Researcher: The target is indole-3-glycerol-phosphate synthase from a hydrothermal vent metagenome: MLIVGDPWIEYSGLYSIKSIDDIKRTPPNSIVLLDNISDSIEVLKYTQREGVSTALRVDDIKSAIYAHLLSVKYIISPASIAKELQSIAQNYLFDSLIMVEISDSSEIESYAKMGIDGVILPAAIKTEEDYAK

The starting nanobody, numbered sequentially, is: EVQLVESGGGLVQPGGSLRLSCAASGYTVSTYRNGWYRQAPGKGREFVAAIKRAGILNYADSVKGRFTISRDNSKNTVYLQMNSLRAEDTAVYYCAAPYSNDLSSIYWGQGTQVTVSS

Predicted structure:
Amino acid sequence: MLIVGDPWIEYSGLYSIKSIDDIKRTPPNSIVLLDNISDSIEVLKYTQREGVSTALRVDDIKSAIYAHLLSVKYIISPASIAKELQSIAQNYLFDSLIMVEISDSSEIESYAKMGIDGVILPAAIKTEEDYAK
Amino acid sequence: EVQLVESGGGLVQPGGSLRLSCAASGYTVSTYRNGWYRQAPGKGREFVAAIKRAGILNYADSVKGRFTISRDNSKNTVYLQMNSLRAEDTAVYYCAAPYSNDLSSIYWGQGTQVTVSS
Repeated sequence: MLIVGDPWIEYSGLYSIKSIDDIKRTPPNSIVLLDNISDSIEVLKYTQREGVSTALRVDDIKSAIYAHLLSVKYIISPASIAKELQSIAQNYLFDSLIMVEISDSSEIESYAKMGIDGVILPAAIKTEEDYAK
Repeated sequence: EVQLVESGGGLVQPGGSLRLSCAASGYTVSTYRNGWYRQAPGKGREFVAAIKRAGILNYADSVKGRFTISRDNSKNTVYLQMNSLRAEDTAVYYCAAPYSNDLSSIYWGQGTQVTVSS
């Protein structure tokens, strides 16, 4: 299981952006974080063409399937559908990782027992103050 | 052209072991995800194990702790080590590798038969 944002394990930060222009402001080897597919389609087409790693929050299975087709690295699922989405990802051999945002490391074991690909801790989510200049 | 060739199947007693191999050509196993699936007679194809590009492993609940997926990049080969085999593991085992992110673009090998029987 992957753990993103834990101080004991090296990770790439997730940097929220609003537009393609914001990508140049993120550090090298970072992950671009997008909040929903409908506002992010043009950015995701761009990142897919350019090989930029992305994370996308999804709220349903349809959006997760599109995220996979758009080469999203981390599909960030609500806890309520994560197990079902993990099964779909396995049945269709997704390369995208099914991830769940958690509040602290005490939740890790629960998601490991579900067989979820990984978890994201709050420290992994970077603010504009963390952006490269 | 992508080609996947499975080998290592056979007849084995319950509790026995087999190692399946999937020799790949036309792509590099380390740059794509790889999976093993199986199909018993009269049933649909079911997921067994996968290894993703990031090295994350997934297993079906029915095989956890008994089966291990791995790859050898120098031989461009994916393996499935199957231990503690049970009668319900009897199936044709298929190696799978997508060469694109299109859901319909999964390459399948021809399959190798595994039979667990006294």

Modeller: Nothing here is measured; all structures and effects on binding come from a prediction model.

Researcher: Does K52Y/I56K in the nanobody cost us any binding?

Modeller: Yes, the predicted loss is large. In CDR2, Lys52 hydrogen-bonds to the backbone of target Ser96 and forms a salt bridge with Asp117, while Ile56 lies against target Met1, Leu2, Leu97 and Asp117. The mutant has no reliable docking position. Losing the salt bridge or putting charge on a greasy patch could be responsible.

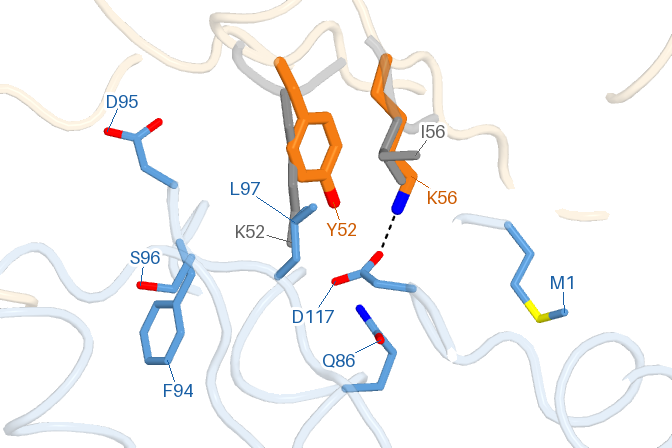
K52Y/I56K near target Ser96, Leu97 and Asp117, with old side chains gray, new ones orange and target residues blue. Dashes in these pictures mark polar contacts in a single prediction; a bond that most other predictions lack is treated as absent in the text.

Researcher: Does G35Y/Y59R improve or worsen binding?

Modeller: It worsens predicted binding sharply, leaving no credible complex. Gly35 in CDR1 only grazes target Leu93, as Tyr59 in CDR2 does target Gln90, so lost contacts explain little.

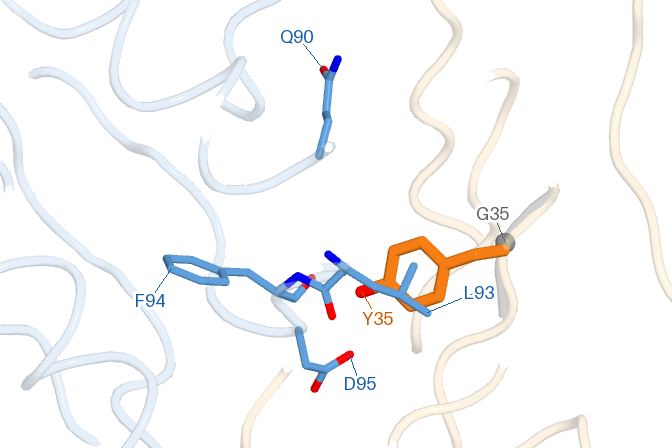
G35Y overlaid on the earlier pose, near target Gln90 and Leu93.

Researcher: Is R53H a favourable change?

Modeller: No, it is predicted to be very unfavourable. Arg53 in CDR2 rests against target Asp95 and pairs with its charge; with histidine, the placement becomes uncertain. A shorter, mostly neutral side chain may suit that acidic spot poorly.

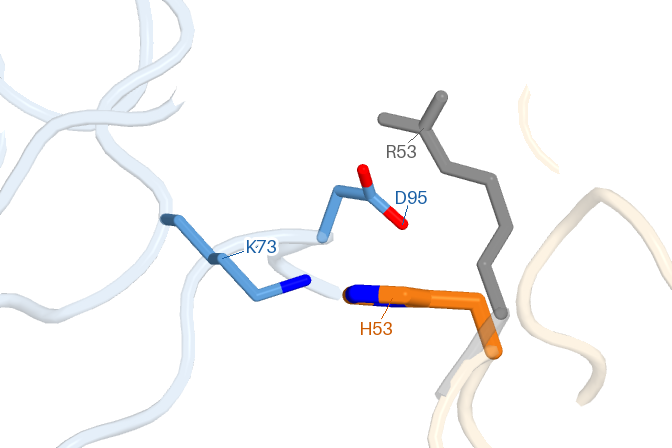
R53H with target Lys73 and Asp95.

Researcher: Where does I56S/N101R stand relative to the current lead?

Modeller: Far behind in predicted binding, with no dependable pose, so the starting design remains the lead. Serine offers little to the hydrophobic patch Ile56 covers. Asn101 in CDR3 hydrogen-bonds to target Ser71 and, through its backbone, to His68, a fit arginine may be too long to keep.

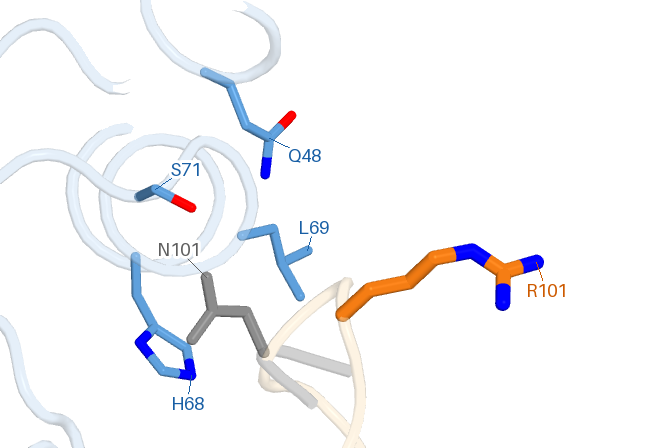
N101R overlaid on the earlier pose, near target His68, Leu69 and Ser71.

Researcher: Say what S104G/I106M does to the interaction.

Modeller: It tightens the modelled interaction greatly, and this mutant becomes the current lead. In CDR3, Ser104 has no consistent contact and Ile106 just brushes target Tyr92. Afterwards, Gly104 brushes Tyr92 and Met106 packs against both Tyr92 and Leu93. Flexible methionine may reach this hydrophobic surface better, though glycine could also help by reshaping the loop.

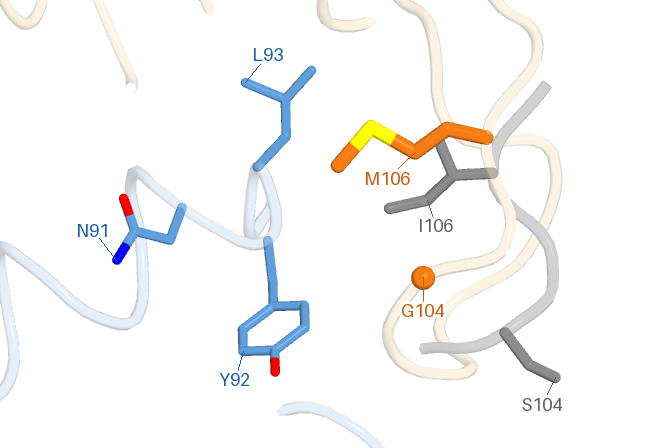
S104G/I106M with target Asn91, Tyr92 and Leu93.

Researcher: In what direction, if any, would G35R/G104Y move binding?

Modeller: Steeply downward in the prediction, with no trustworthy pose. These glycines make only glancing contact with target Leu93 and Tyr92, respectively. Either site may lack room for a large side chain.

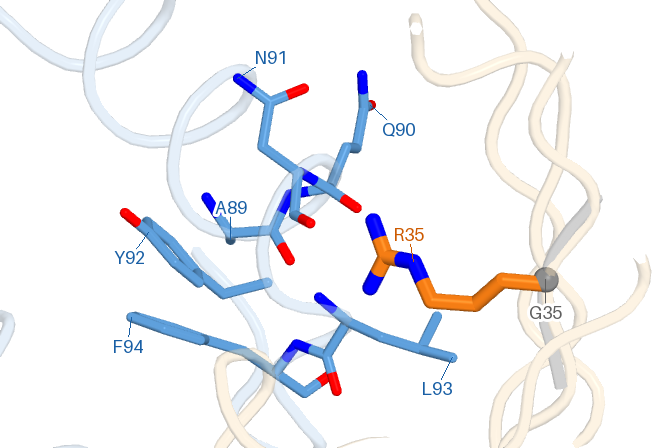
G35R overlaid on the earlier pose, near target Tyr92, Leu93 and Phe94.

Researcher: Does R33W/I56P cost us anything?

Modeller: Yes, much of the expected binding, and the docking becomes unreliable. Arg33 in CDR1 hydrogen-bonds to the backbone of target Leu93 and lies along Leu93, Phe94 and Asp95. Tryptophan may not reproduce that reach, while proline could distort CDR2 where Ile56 meets target Leu97.

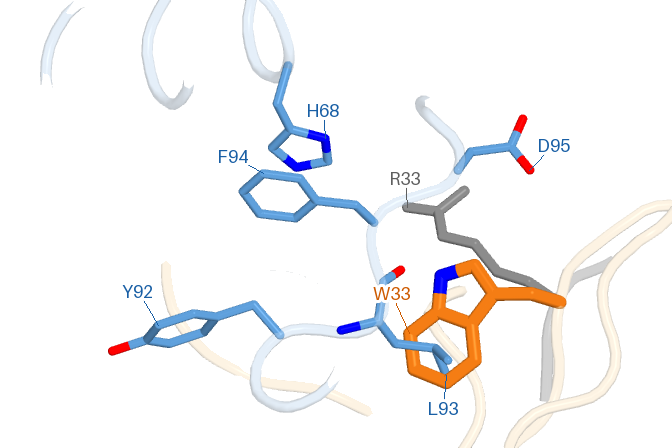
R33W overlaid on the earlier pose, near target Leu93, Phe94 and Asp95.

Researcher: Is binding better or worse with G35S/N101R?

Modeller: Much worse, by prediction, and no convincing complex forms. Gly35 hardly meets target Leu93, but in the current lead Asn101 hydrogen-bonds to target His68 and Ser71 and packs against His68 and Leu69. N101R appears in both this setback and an earlier one, which makes it suspect, though neither mutant isolates it.

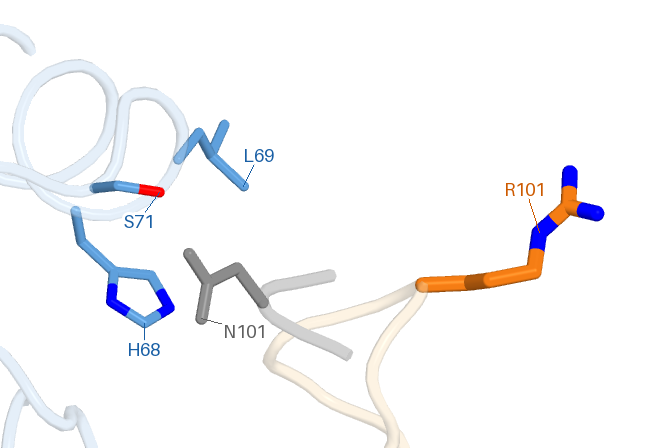
N101R overlaid on the earlier pose, beside target His68, Leu69 and Ser71.

Researcher: Would you call L103Y favourable?

Modeller: No, the model finds it strongly unfavourable. Leu103 in CDR3 nestles against target Tyr92 and Phe94, whereas tyrosine merely skims target Leu69. The nanobody's Asn101 also loses its hydrogen bonds and packing with target His68. The larger, more polar ring probably fits badly and displaces the loop.

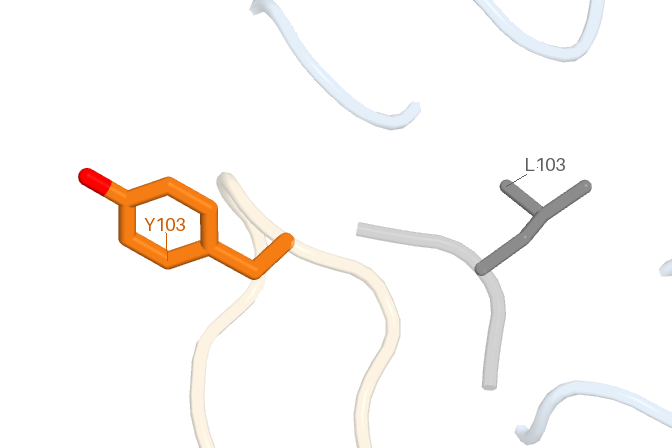
L103Y with the old binder overlaid on the new pose and no target residue close enough to draw.

Researcher: How does I56F compare with the current lead?

Modeller: It is ahead in predicted binding and is carried forward. Ile56 in the lead packs against target Leu97; phenylalanine keeps that contact and adds Asp117, suggesting that a broader hydrophobic face fills the site better. The gain comes despite the loss of salt bridges from Lys52 to target Asp117 and from Arg53 to target Asp95, so those pairings appear dispensable here.

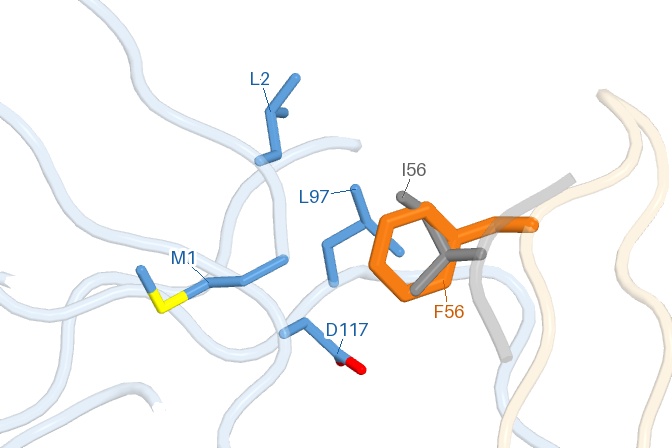
I56F with target Met1, Leu2, Leu97 and Asp117.

Researcher: What does R33Y/N58S do to the interaction?

Modeller: It loosens the computed interaction severely, leaving the pose unresolved. The mutant gives up Arg33, which hydrogen-bonds to target Leu93's backbone, and Asn58 in CDR2, which lies against target Gln90 and hydrogen-bonds to Asp117. An aromatic ring may replace arginine poorly, and serine may be too short, but their effects cannot be separated.

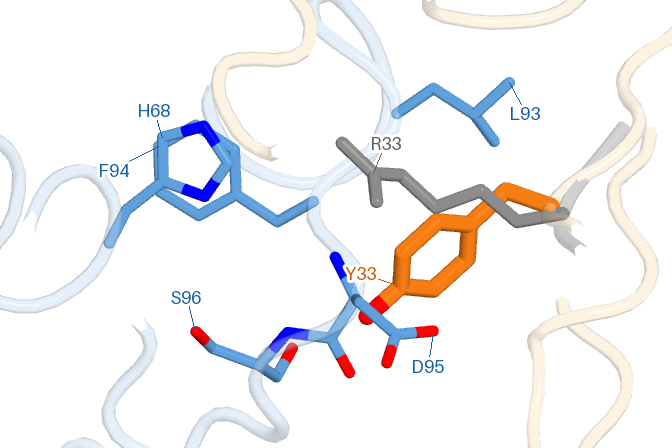
R33Y overlaid on the earlier pose, near target Leu93, Phe94 and Asp95.

Researcher: Which way would N101H move binding?

Modeller: Far downward, the model predicts. Histidine keeps its backbone hydrogen bond to target His68 and its contact with Leu69. It loses asparagine's bonds to Ser71 and to the His68 backbone, along with the packing against His68. A compact amide seems to fit best here, which agrees with the N101R mutants.

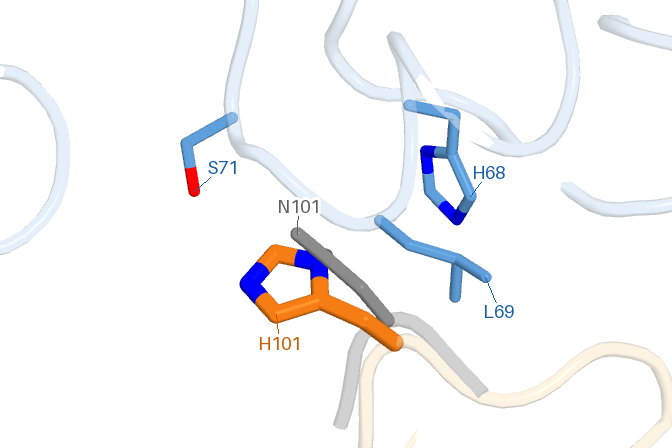
N101H with target His68, Leu69 and Ser71.

Researcher: Is there a binding cost to Y32W/A54S?

Modeller: No, predicted binding improves, and the current lead takes both substitutions. Neither position 32 in CDR1 nor position 54 in CDR2 touches the target consistently, before or after, so contacts do not explain the gain.

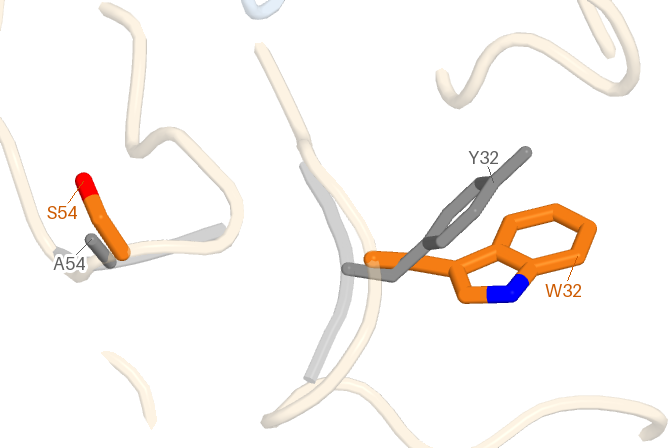
Y32W/A54S, with no target residue close enough to draw.

Researcher: Does N34G/N58Q improve or worsen binding?

Modeller: It worsens it in the model. Position 34 in CDR1 grazes target Leu93 either way. Gln58 keeps the hydrogen bond to target Asp117 but loses asparagine's contact with Gln90, and Arg33 stops packing against target Leu93. Arg33 and Arg53 both gain salt bridges to target Asp95, which apparently do not make up for the lost packing.

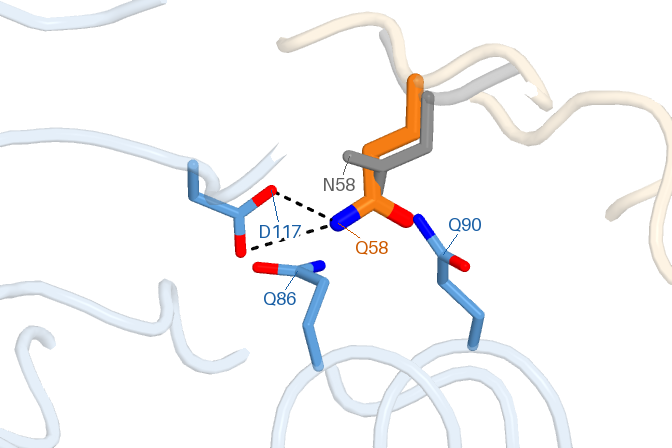
N58Q with target Gln86, Gln90 and Asp117.

Researcher: Is A50D favourable?

Modeller: No, it is expected to weaken binding. Ala50 in CDR2 has only slight contact with target Leu93, while aspartate presses against it. Meanwhile, framework Tyr37 loses its hydrogen bond and packing with target Asn91, and Lys52 loses its bond to target Ser96's backbone. A charge against leucine probably unsettles these neighbouring contacts.

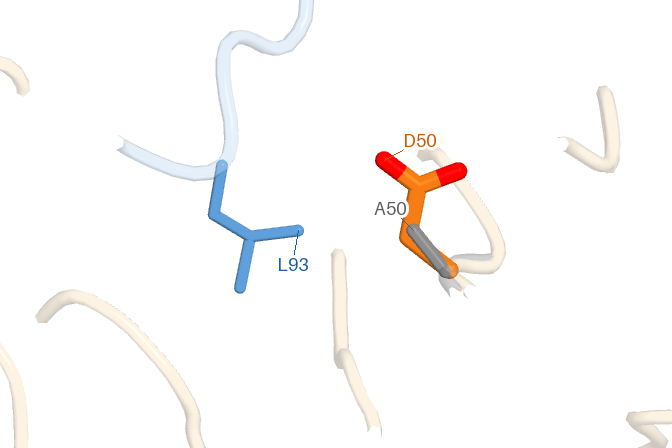
A50D with target Leu93.

Researcher: Which design is best overall?

Modeller: The one carrying Y32W/A54S/I56F/S104G/I106M. It has a confidently modelled interface and far better predicted binding than the start: EVQLVESGGGLVQPGGSLRLSCAASGYTVSTWRNGWYRQAPGKGREFVAAIKRSGFLNYADSVKGRFTISRDNSKNTVYLQMNSLRAEDTAVYYCAAPYSNDLGSMYWGQGTQVTVSS

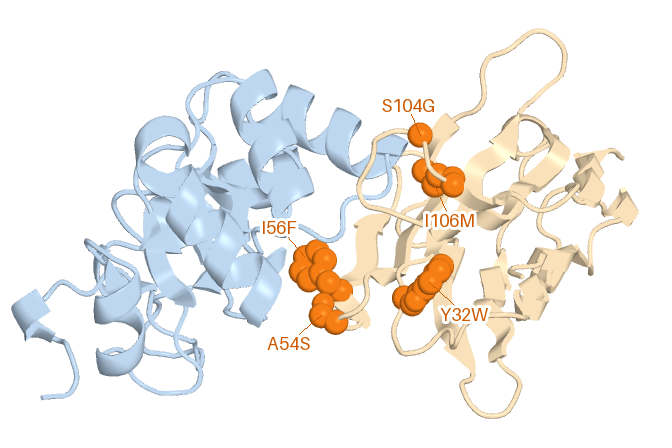
The final complex, with the target pale blue, the binder pale orange and side chains that differ from the start as orange spheres.

Researcher: What does this target want from a binder?

Modeller: The predictions favour hydrophobic cover around the target's stretch from Gln90 to Leu97. That means Leu103 against target Ile65, Tyr92 and Phe94, Met106 against Tyr92 and Leu93, Pro98 against Leu93, Phe47 against Gln90, and aromatic Phe56 against Leu97 and Asp117.

They also favour polar groups that reach the target's backbone in that stretch, supplied by the nanobody's Arg33, Tyr37 and Lys52, with Arg53 lying against target Asp95. Short amides suit binder position 101, beside target His68 and Ser71, and probably position 58, beside Gln90 and Asp117.

The predictions argue against histidine at binder positions 53 or 101, tyrosine at 103 and aspartate at 50. More tentatively, because the evidence comes from paired substitutions, they discourage replacing Gly35, putting aromatics at 33, or placing polar residues or proline at 56. Close packing and well-placed hydrogen bonds seem to matter more than extra salt bridges.